Student: A glutamine in a loop, just past the end of a helix, marks this site on acylphosphatase from Bacteroidota. The target sequence, possibly one domain of the protein, is MVYAIKLHIEGKVQGVNYRYSAMQQAISLQLCGWVKNNADGTVSAHVEGPKEIVELFITWCKQGPSDAQVLHVEIENAEPENFSEFKIIR

The binder is a nanobody, numbered sequentially along its chain, and starts as QVQLQESGGGLVQAGGSLRLSCAASGSISFGDSWGWYRQAPGKQREFVAISINDVTKDAGSVKGRFTISRDNAKNTVYLQMNSLEPEDTAVYYCNVVADLEKYWGQGTQVTVSA

Predicted structure:
């Protein structure tokens, strides 16, 4: 069963290795989807996989890498798109 | 670069227990992940349990009966399977994600009889 969500991440989250660290986390958790910087300084992501593993990814996203300062993570349900990998996109 | 060998499968009666082992031939770091997956005949492979850093999680489908653990000194991960049910019959695969690369074992058969 594939569970999919979109995340919108606010704070000091660009220029602090957030996207690369998120990609490493997602790959280690065997999740698929994408992460990107937005023009307004926020980060967006789509992640899909087993619900229990997606929940671990959410918990990580609320913390981020050590140089990040995550102030808010908004989550919404998404339809699975059956990505075969996790990528940083533009 | 990483080879995985599962062991510990077999035939067990419902209500019984088994402990699966998966040994890795390469170096596995603390931040790498170990996982257990299973595939019953005619079904897709499904998630069973994962261990990454100090965090473990198991699938809701195993109803808290399975516990993943690892022994880093032996480069080995375990799956303790208790209160086994016939629906747990499957080939169990371990996998590792190390250096962002995914590795799979060949699988070990678990058969649970009524």
């Amino acid at each position: 069963m594939v569970y999919a969500i979109k995340l919108h991440i606010e704070g000091k989250v660009q220029g602090v290795n957030y996207r690369y660290s998120a990609m490493q986390q997602a790959i280690s958790l065997q999740l698929c989807g994408w992460v990107k910087n937005n023009a307004d300084g926020t980060v967006s992501a789509h992640v899909e996989g087993p619900k229990e593993i997606v929940e671990l990814f959410i918990t990580w996203c609320k913390q981020g890498p050590s140089d990040a300062q995550v102030l808010h993570v908004e989550i919404e349900n998404a339809e699975p798109e059956n990505f075969s990998e996790f990528k940083i996109i533009r | 670069q990483v080879q995985l060998q599962e062991s510990g499968g077999g035939l067990v009666q419902a209500g019984g227990s088994l402990r699966l082992s998966c040994a890795a031939s390469g170096s596995i770091s603390f931040g790498d992940s170990w996982g257990w997956y299973r595939q019953a005949p005619g079904k897709q492979r499904e998630f069973v349990a994962i261990s990454i850093n100090d965090v473990t999680k198991d699938a809701g489908s195993v109803k808290g009966r399975f516990t993943i653990s690892r022994d880093n000194a032996k480069n080995t991960v375990y799956l303790q399977m208790n209160s086994l049910e016939p629906e747990d019959t499957a080939v169990y695969y371990c996998n590792v994600v190390a250096d962002l690369e995914k590795y799979w074992g060949q699988g070990t058969q678990v058969t649970v009889s009524a």

How do they meet?

Tutor: That glutamine, target Q30, hydrogen-bonds to binder Y37 and N95. The binder also covers the target's helical stretches Q24 to L29 and E52 to L56. Every structure and outcome here is a prediction, and nothing is measured.

Student: What does the first trial, D58V in CDR2, do?

Tutor: It is expected to enhance affinity, and becomes the current lead. Both side chains only graze target E52, and binder I52 loses its contact with target S28, so the contacts don't explain the gain. Removing a negative charge near a glutamate may help.

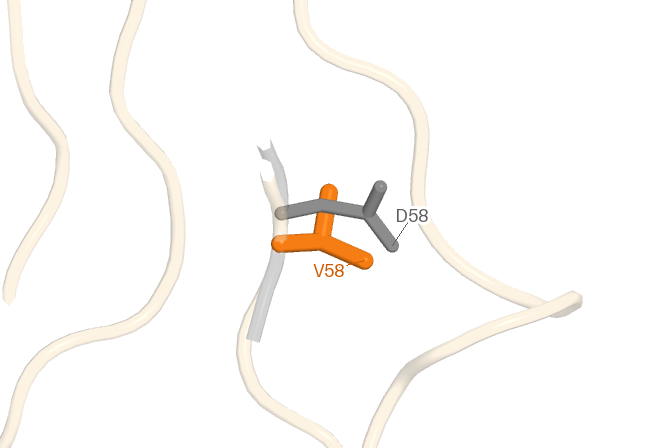
D58V, with the old side chain gray and the new one orange; target residues, blue in these close-ups, are too distant to appear here. Only one of the repeated predictions is pictured each time, with dashes for its possible hydrogen bonds; the text counts only contacts that most of the models share.

Student: And N95F, in CDR3?

Tutor: That is predicted to bind far more weakly. The asparagine hydrogen-bonds to target Q30, whereas the variant has no reliable pose. A phenyl ring cannot supply that bond and may be too bulky.

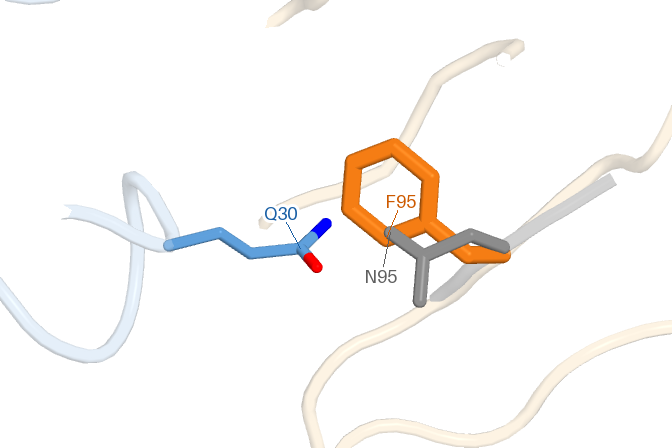
N95F, laid onto the earlier design's pose, beside target Q30.

Student: What about S33T, in CDR1?

Tutor: Predicted affinity is about the same, so serine stays. Threonine keeps the hydrogen bond to the backbone of target S28, as suits another small hydroxyl side chain, while binder I52 loses contact with target L29.

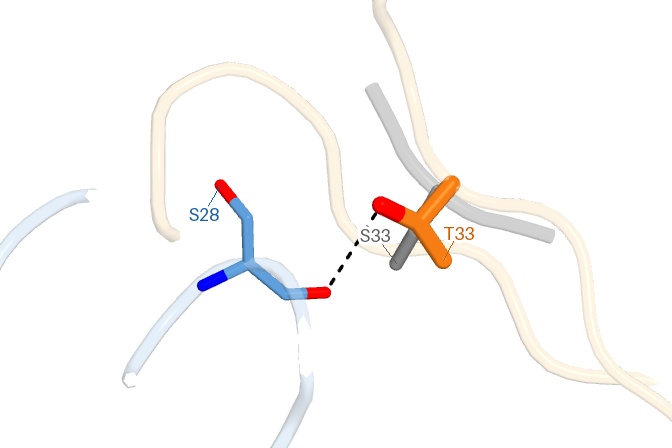
S33T beside target S28.

Student: How does I52Q, in CDR2, fare?

Tutor: It is expected to help, and joins the current lead. Isoleucine rests against target L29, while glutamine hydrogen-bonds to target Q25 and S28. Binder K57 also gains a salt bridge to target E55. An amide can both donate and accept hydrogen bonds, which probably suits this polar stretch of helix.

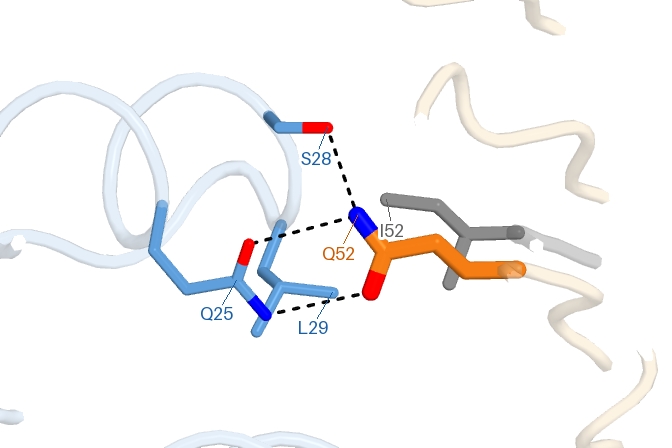
I52Q with target Q25, S28 and L29.

Student: What happens with S33T+V55E?

Tutor: The pair is predicted to bind more tightly, and both mutations are carried forward. T33 keeps the backbone bond to target S28 and adds a bond to its side chain. In CDR2, binder E55 lies against target L56, as valine did. S33T alone was neutral, but before Q52 arrived, so neither mutation can take the credit.

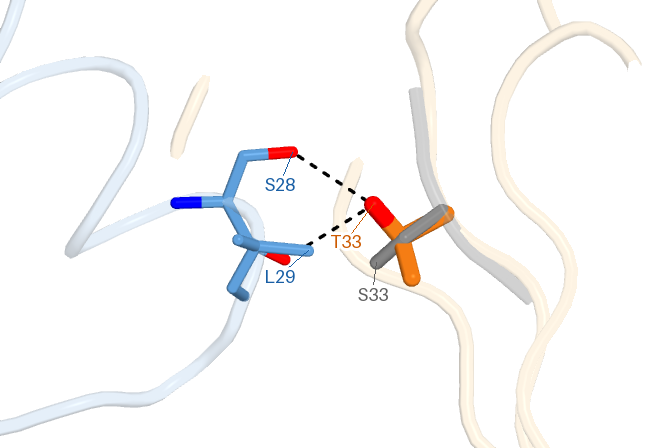
S33T, one mutation of the pair, with target S28 and L29.

Student: Suppose the binder takes Q52R?

Tutor: That is expected to reduce affinity. Arginine keeps the hydrogen bond to target Q25 and touches L29, but loses the bond to S28. The longer, charged side chain seems unable to engage both polar partners.

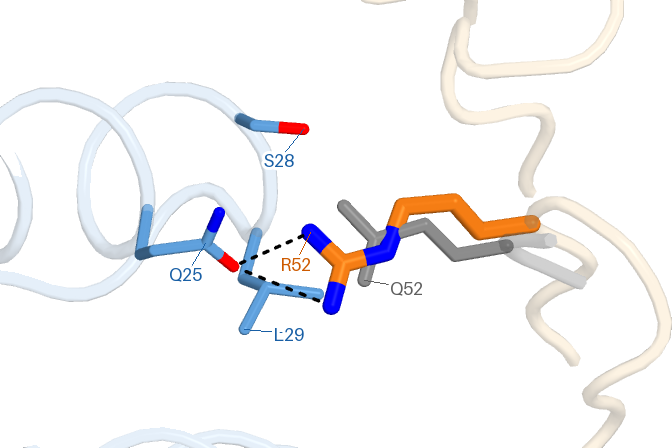
Q52R with target Q25, S28 and L29.

Student: And Q52K?

Tutor: Lysine is predicted to bind more weakly than the current lead. It keeps the bond to target S28 and touches L29, but gives up Q25. Together with arginine, this suggests that bridging Q25 and S28 is what matters.

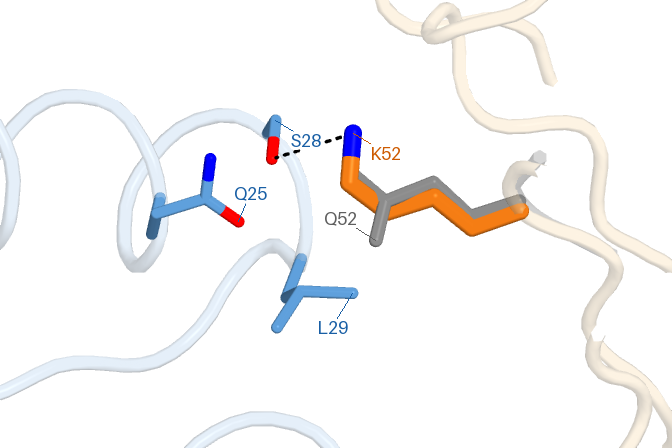
Q52K with target Q25, S28 and L29.

Student: What does N95G do?

Tutor: It is expected to hurt. Without a side chain, the position loses its hydrogen bond to target Q30 and makes no lasting contact. The asparagine apparently contributes something that empty space cannot.

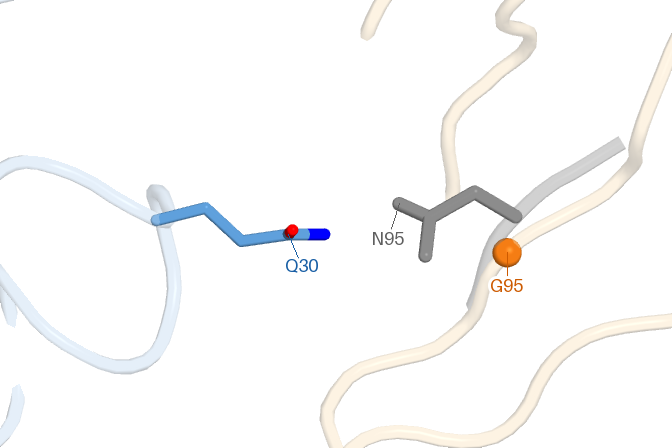
N95G beside target Q30.

Student: How about T33F?

Tutor: It is expected to reduce affinity sharply. Threonine bonds to the backbone and side chain of target S28, but with phenylalanine no dependable pose emerges. There is probably too little room against the helix for a ring.

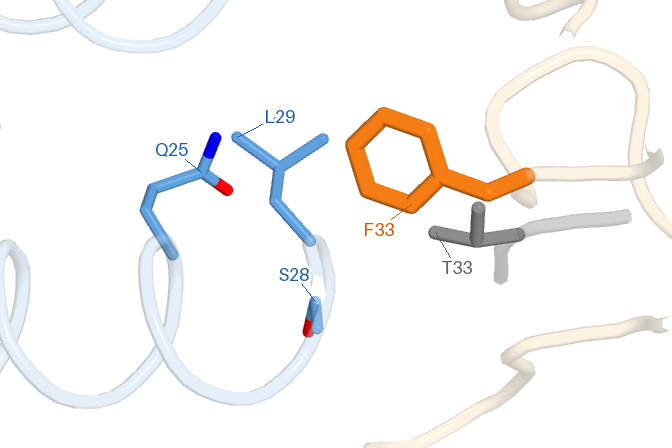
T33F with target Q25, S28 and L29.

Student: And T33V?

Tutor: Predicted affinity is essentially unchanged, and threonine stays. Valine trades the hydrogen bonds to target S28 for nonpolar contact with S28 and L29. The two side chains have nearly the same shape, so size seems to matter more here than the hydroxyl.

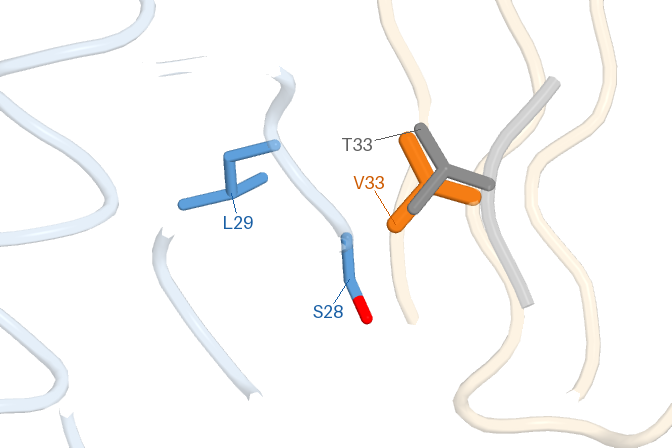
T33V with target S28 and L29.

Student: What comes of N95D?

Tutor: The variant is predicted to bind more weakly, although aspartate still hydrogen-bonds to target Q30. The contacts alone don't explain that. Aspartate cannot donate a hydrogen bond as asparagine can, and its charge may be costly to shield from water.

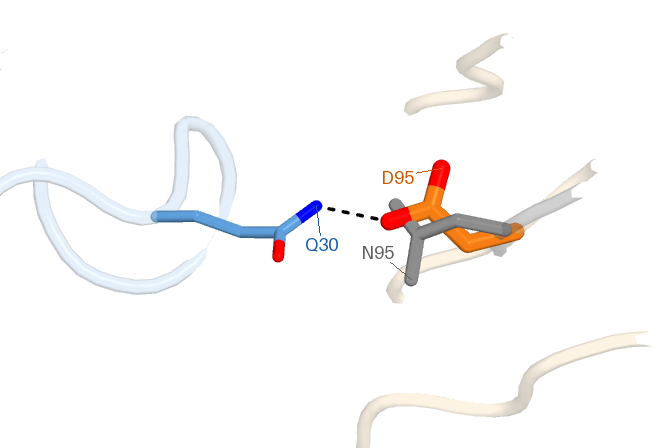
N95D beside target Q30.

Student: And T33K+N95D together?

Tutor: They are expected to hurt badly. The current lead bonds to target S28 and Q30 through these positions, while the variant finds no convincing pose. N95D alone does less predicted harm, so the long, charged lysine probably adds to it, though T33K is not seen by itself.

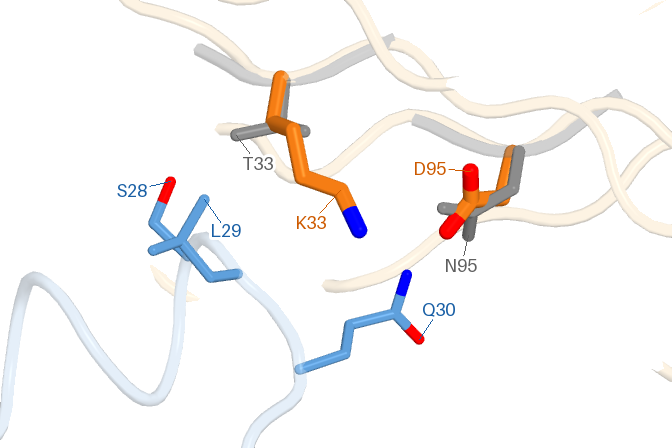
T33K+N95D, laid onto the earlier design's pose, with target S28, L29 and Q30.

Student: What about V97N, in CDR3?

Tutor: It is predicted to bind much more weakly. Asparagine sits against target S28 and Q30 as valine does, and even adds a hydrogen bond to the S28 backbone. That bond may not repay the cost of burying a polar group where a branched, nonpolar one fits.

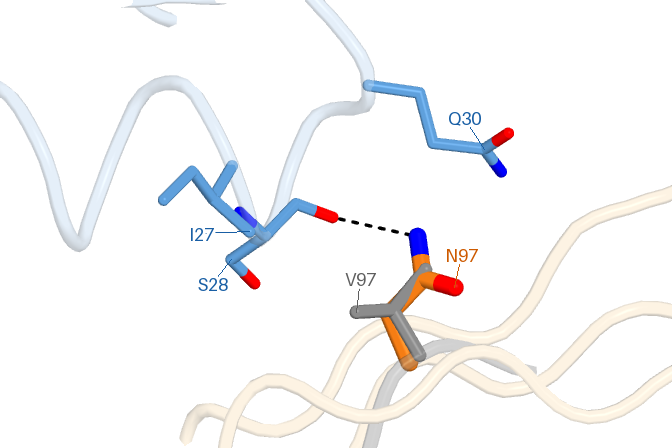
V97N with target I27, S28 and Q30.

Student: How does V58L+K102R turn out?

Tutor: The pair is expected to reduce affinity greatly. Leucine, like valine, only brushes target E52, and in CDR3 arginine lies against target Q30 just as lysine does. These contacts offer no explanation, and the loss cannot be assigned to either mutation.

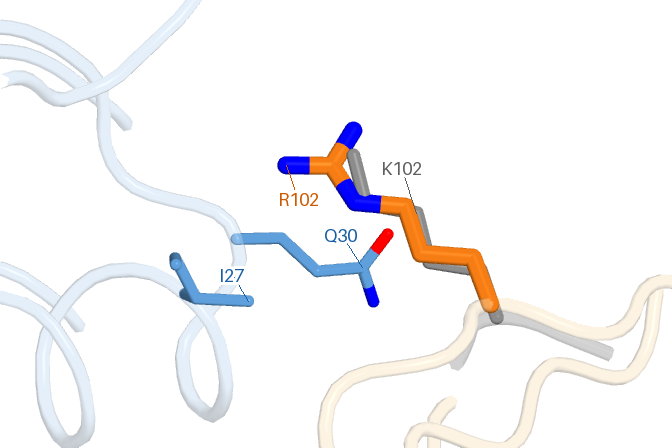
K102R, one mutation of the pair, with target I27 and Q30.

Student: And Q52L?

Tutor: Leucine is expected to hurt. It gives up the hydrogen bonds to target Q25 and S28 and leans on L29, much as the original isoleucine did. Nonpolar contact with L29 seems a poor substitute for those bonds.

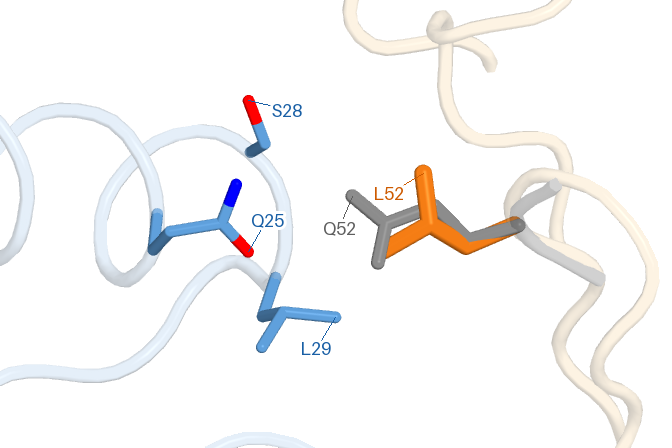
Q52L with target Q25, S28 and L29.

Student: What does V97A do?

Tutor: It is predicted to bind far more weakly. Alanine still touches target S28 but no longer reaches Q30. Binder T33 also loses its bond to the S28 backbone, and binder L100 its contact with target I27. Valine's bulk may help hold these neighbours in place.

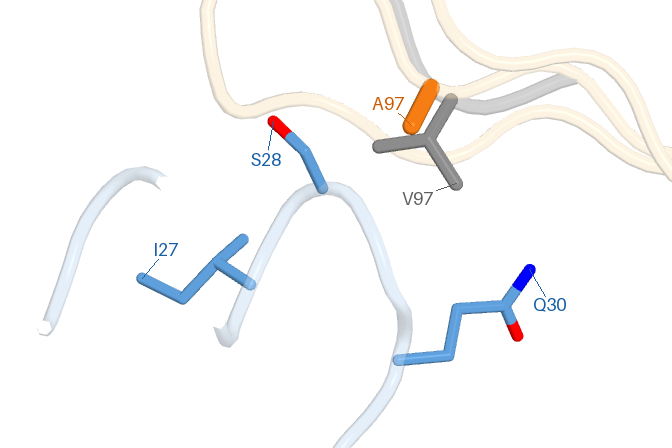
V97A with target I27, S28 and Q30.

Student: And E55W on the binder?

Tutor: It is expected to hurt a great deal. Tryptophan keeps glutamate's contact with target L56 and also reaches target T59, so lost contact is not the explanation. The large ring may fit awkwardly where the smaller valine and glutamate are accommodated.

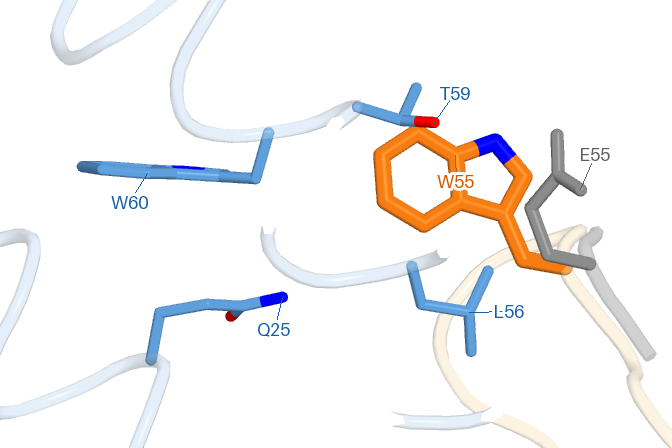
E55W with target Q25, L56, T59 and W60.

Student: Which design comes out best overall?

Tutor: The one carrying S33T+I52Q+V55E+D58V. It has a confidently modelled interface and is predicted to bind far more tightly than the starting nanobody. Its sequence is QVQLQESGGGLVQAGGSLRLSCAASGSISFGDTWGWYRQAPGKQREFVAISQNDETKVAGSVKGRFTISRDNAKNTVYLQMNSLEPEDTAVYYCNVVADLEKYWGQGTQVTVSA

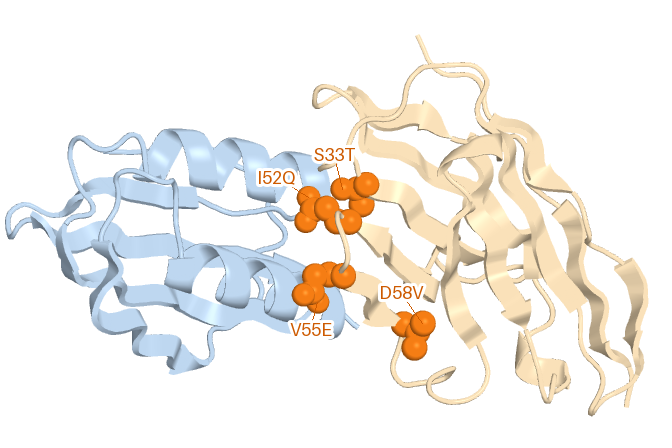
The final complex, with the target pale blue, the binder pale orange and the side chains that differ from the start as orange spheres.

Student: So what does this target want from a binder?

Tutor: Around target Q25, S28 and Q30, the predictions favor closely fitted, uncharged side chains. They favor glutamine at binder position 52, bridging Q25 and S28, and asparagine at 95, bonding to Q30. Position 97 does best with valine against S28 and Q30, while 33 suits something small, such as threonine or valine.

On the other helix, the favored design sets binder F47 and I50 against target I53, and binder E55 and K57 against target L56. K57 also pairs with target E55, and the backbone of binder G60 bonds to target E52. Valine is preferred to aspartate at binder position 58. Binder L100 covers target Q24 and I27, though it, F47, I50, K57 and G60 are never varied.

The predictions argue against large rings at binder positions 33, 55 and 95, positive or purely nonpolar side chains at 52, glycine or aspartate at 95, a smaller or polar residue at 97, and the V58L+K102R pair. An added contact is not enough to improve predicted affinity, since the side chain apparently has to suit its space in both size and polarity.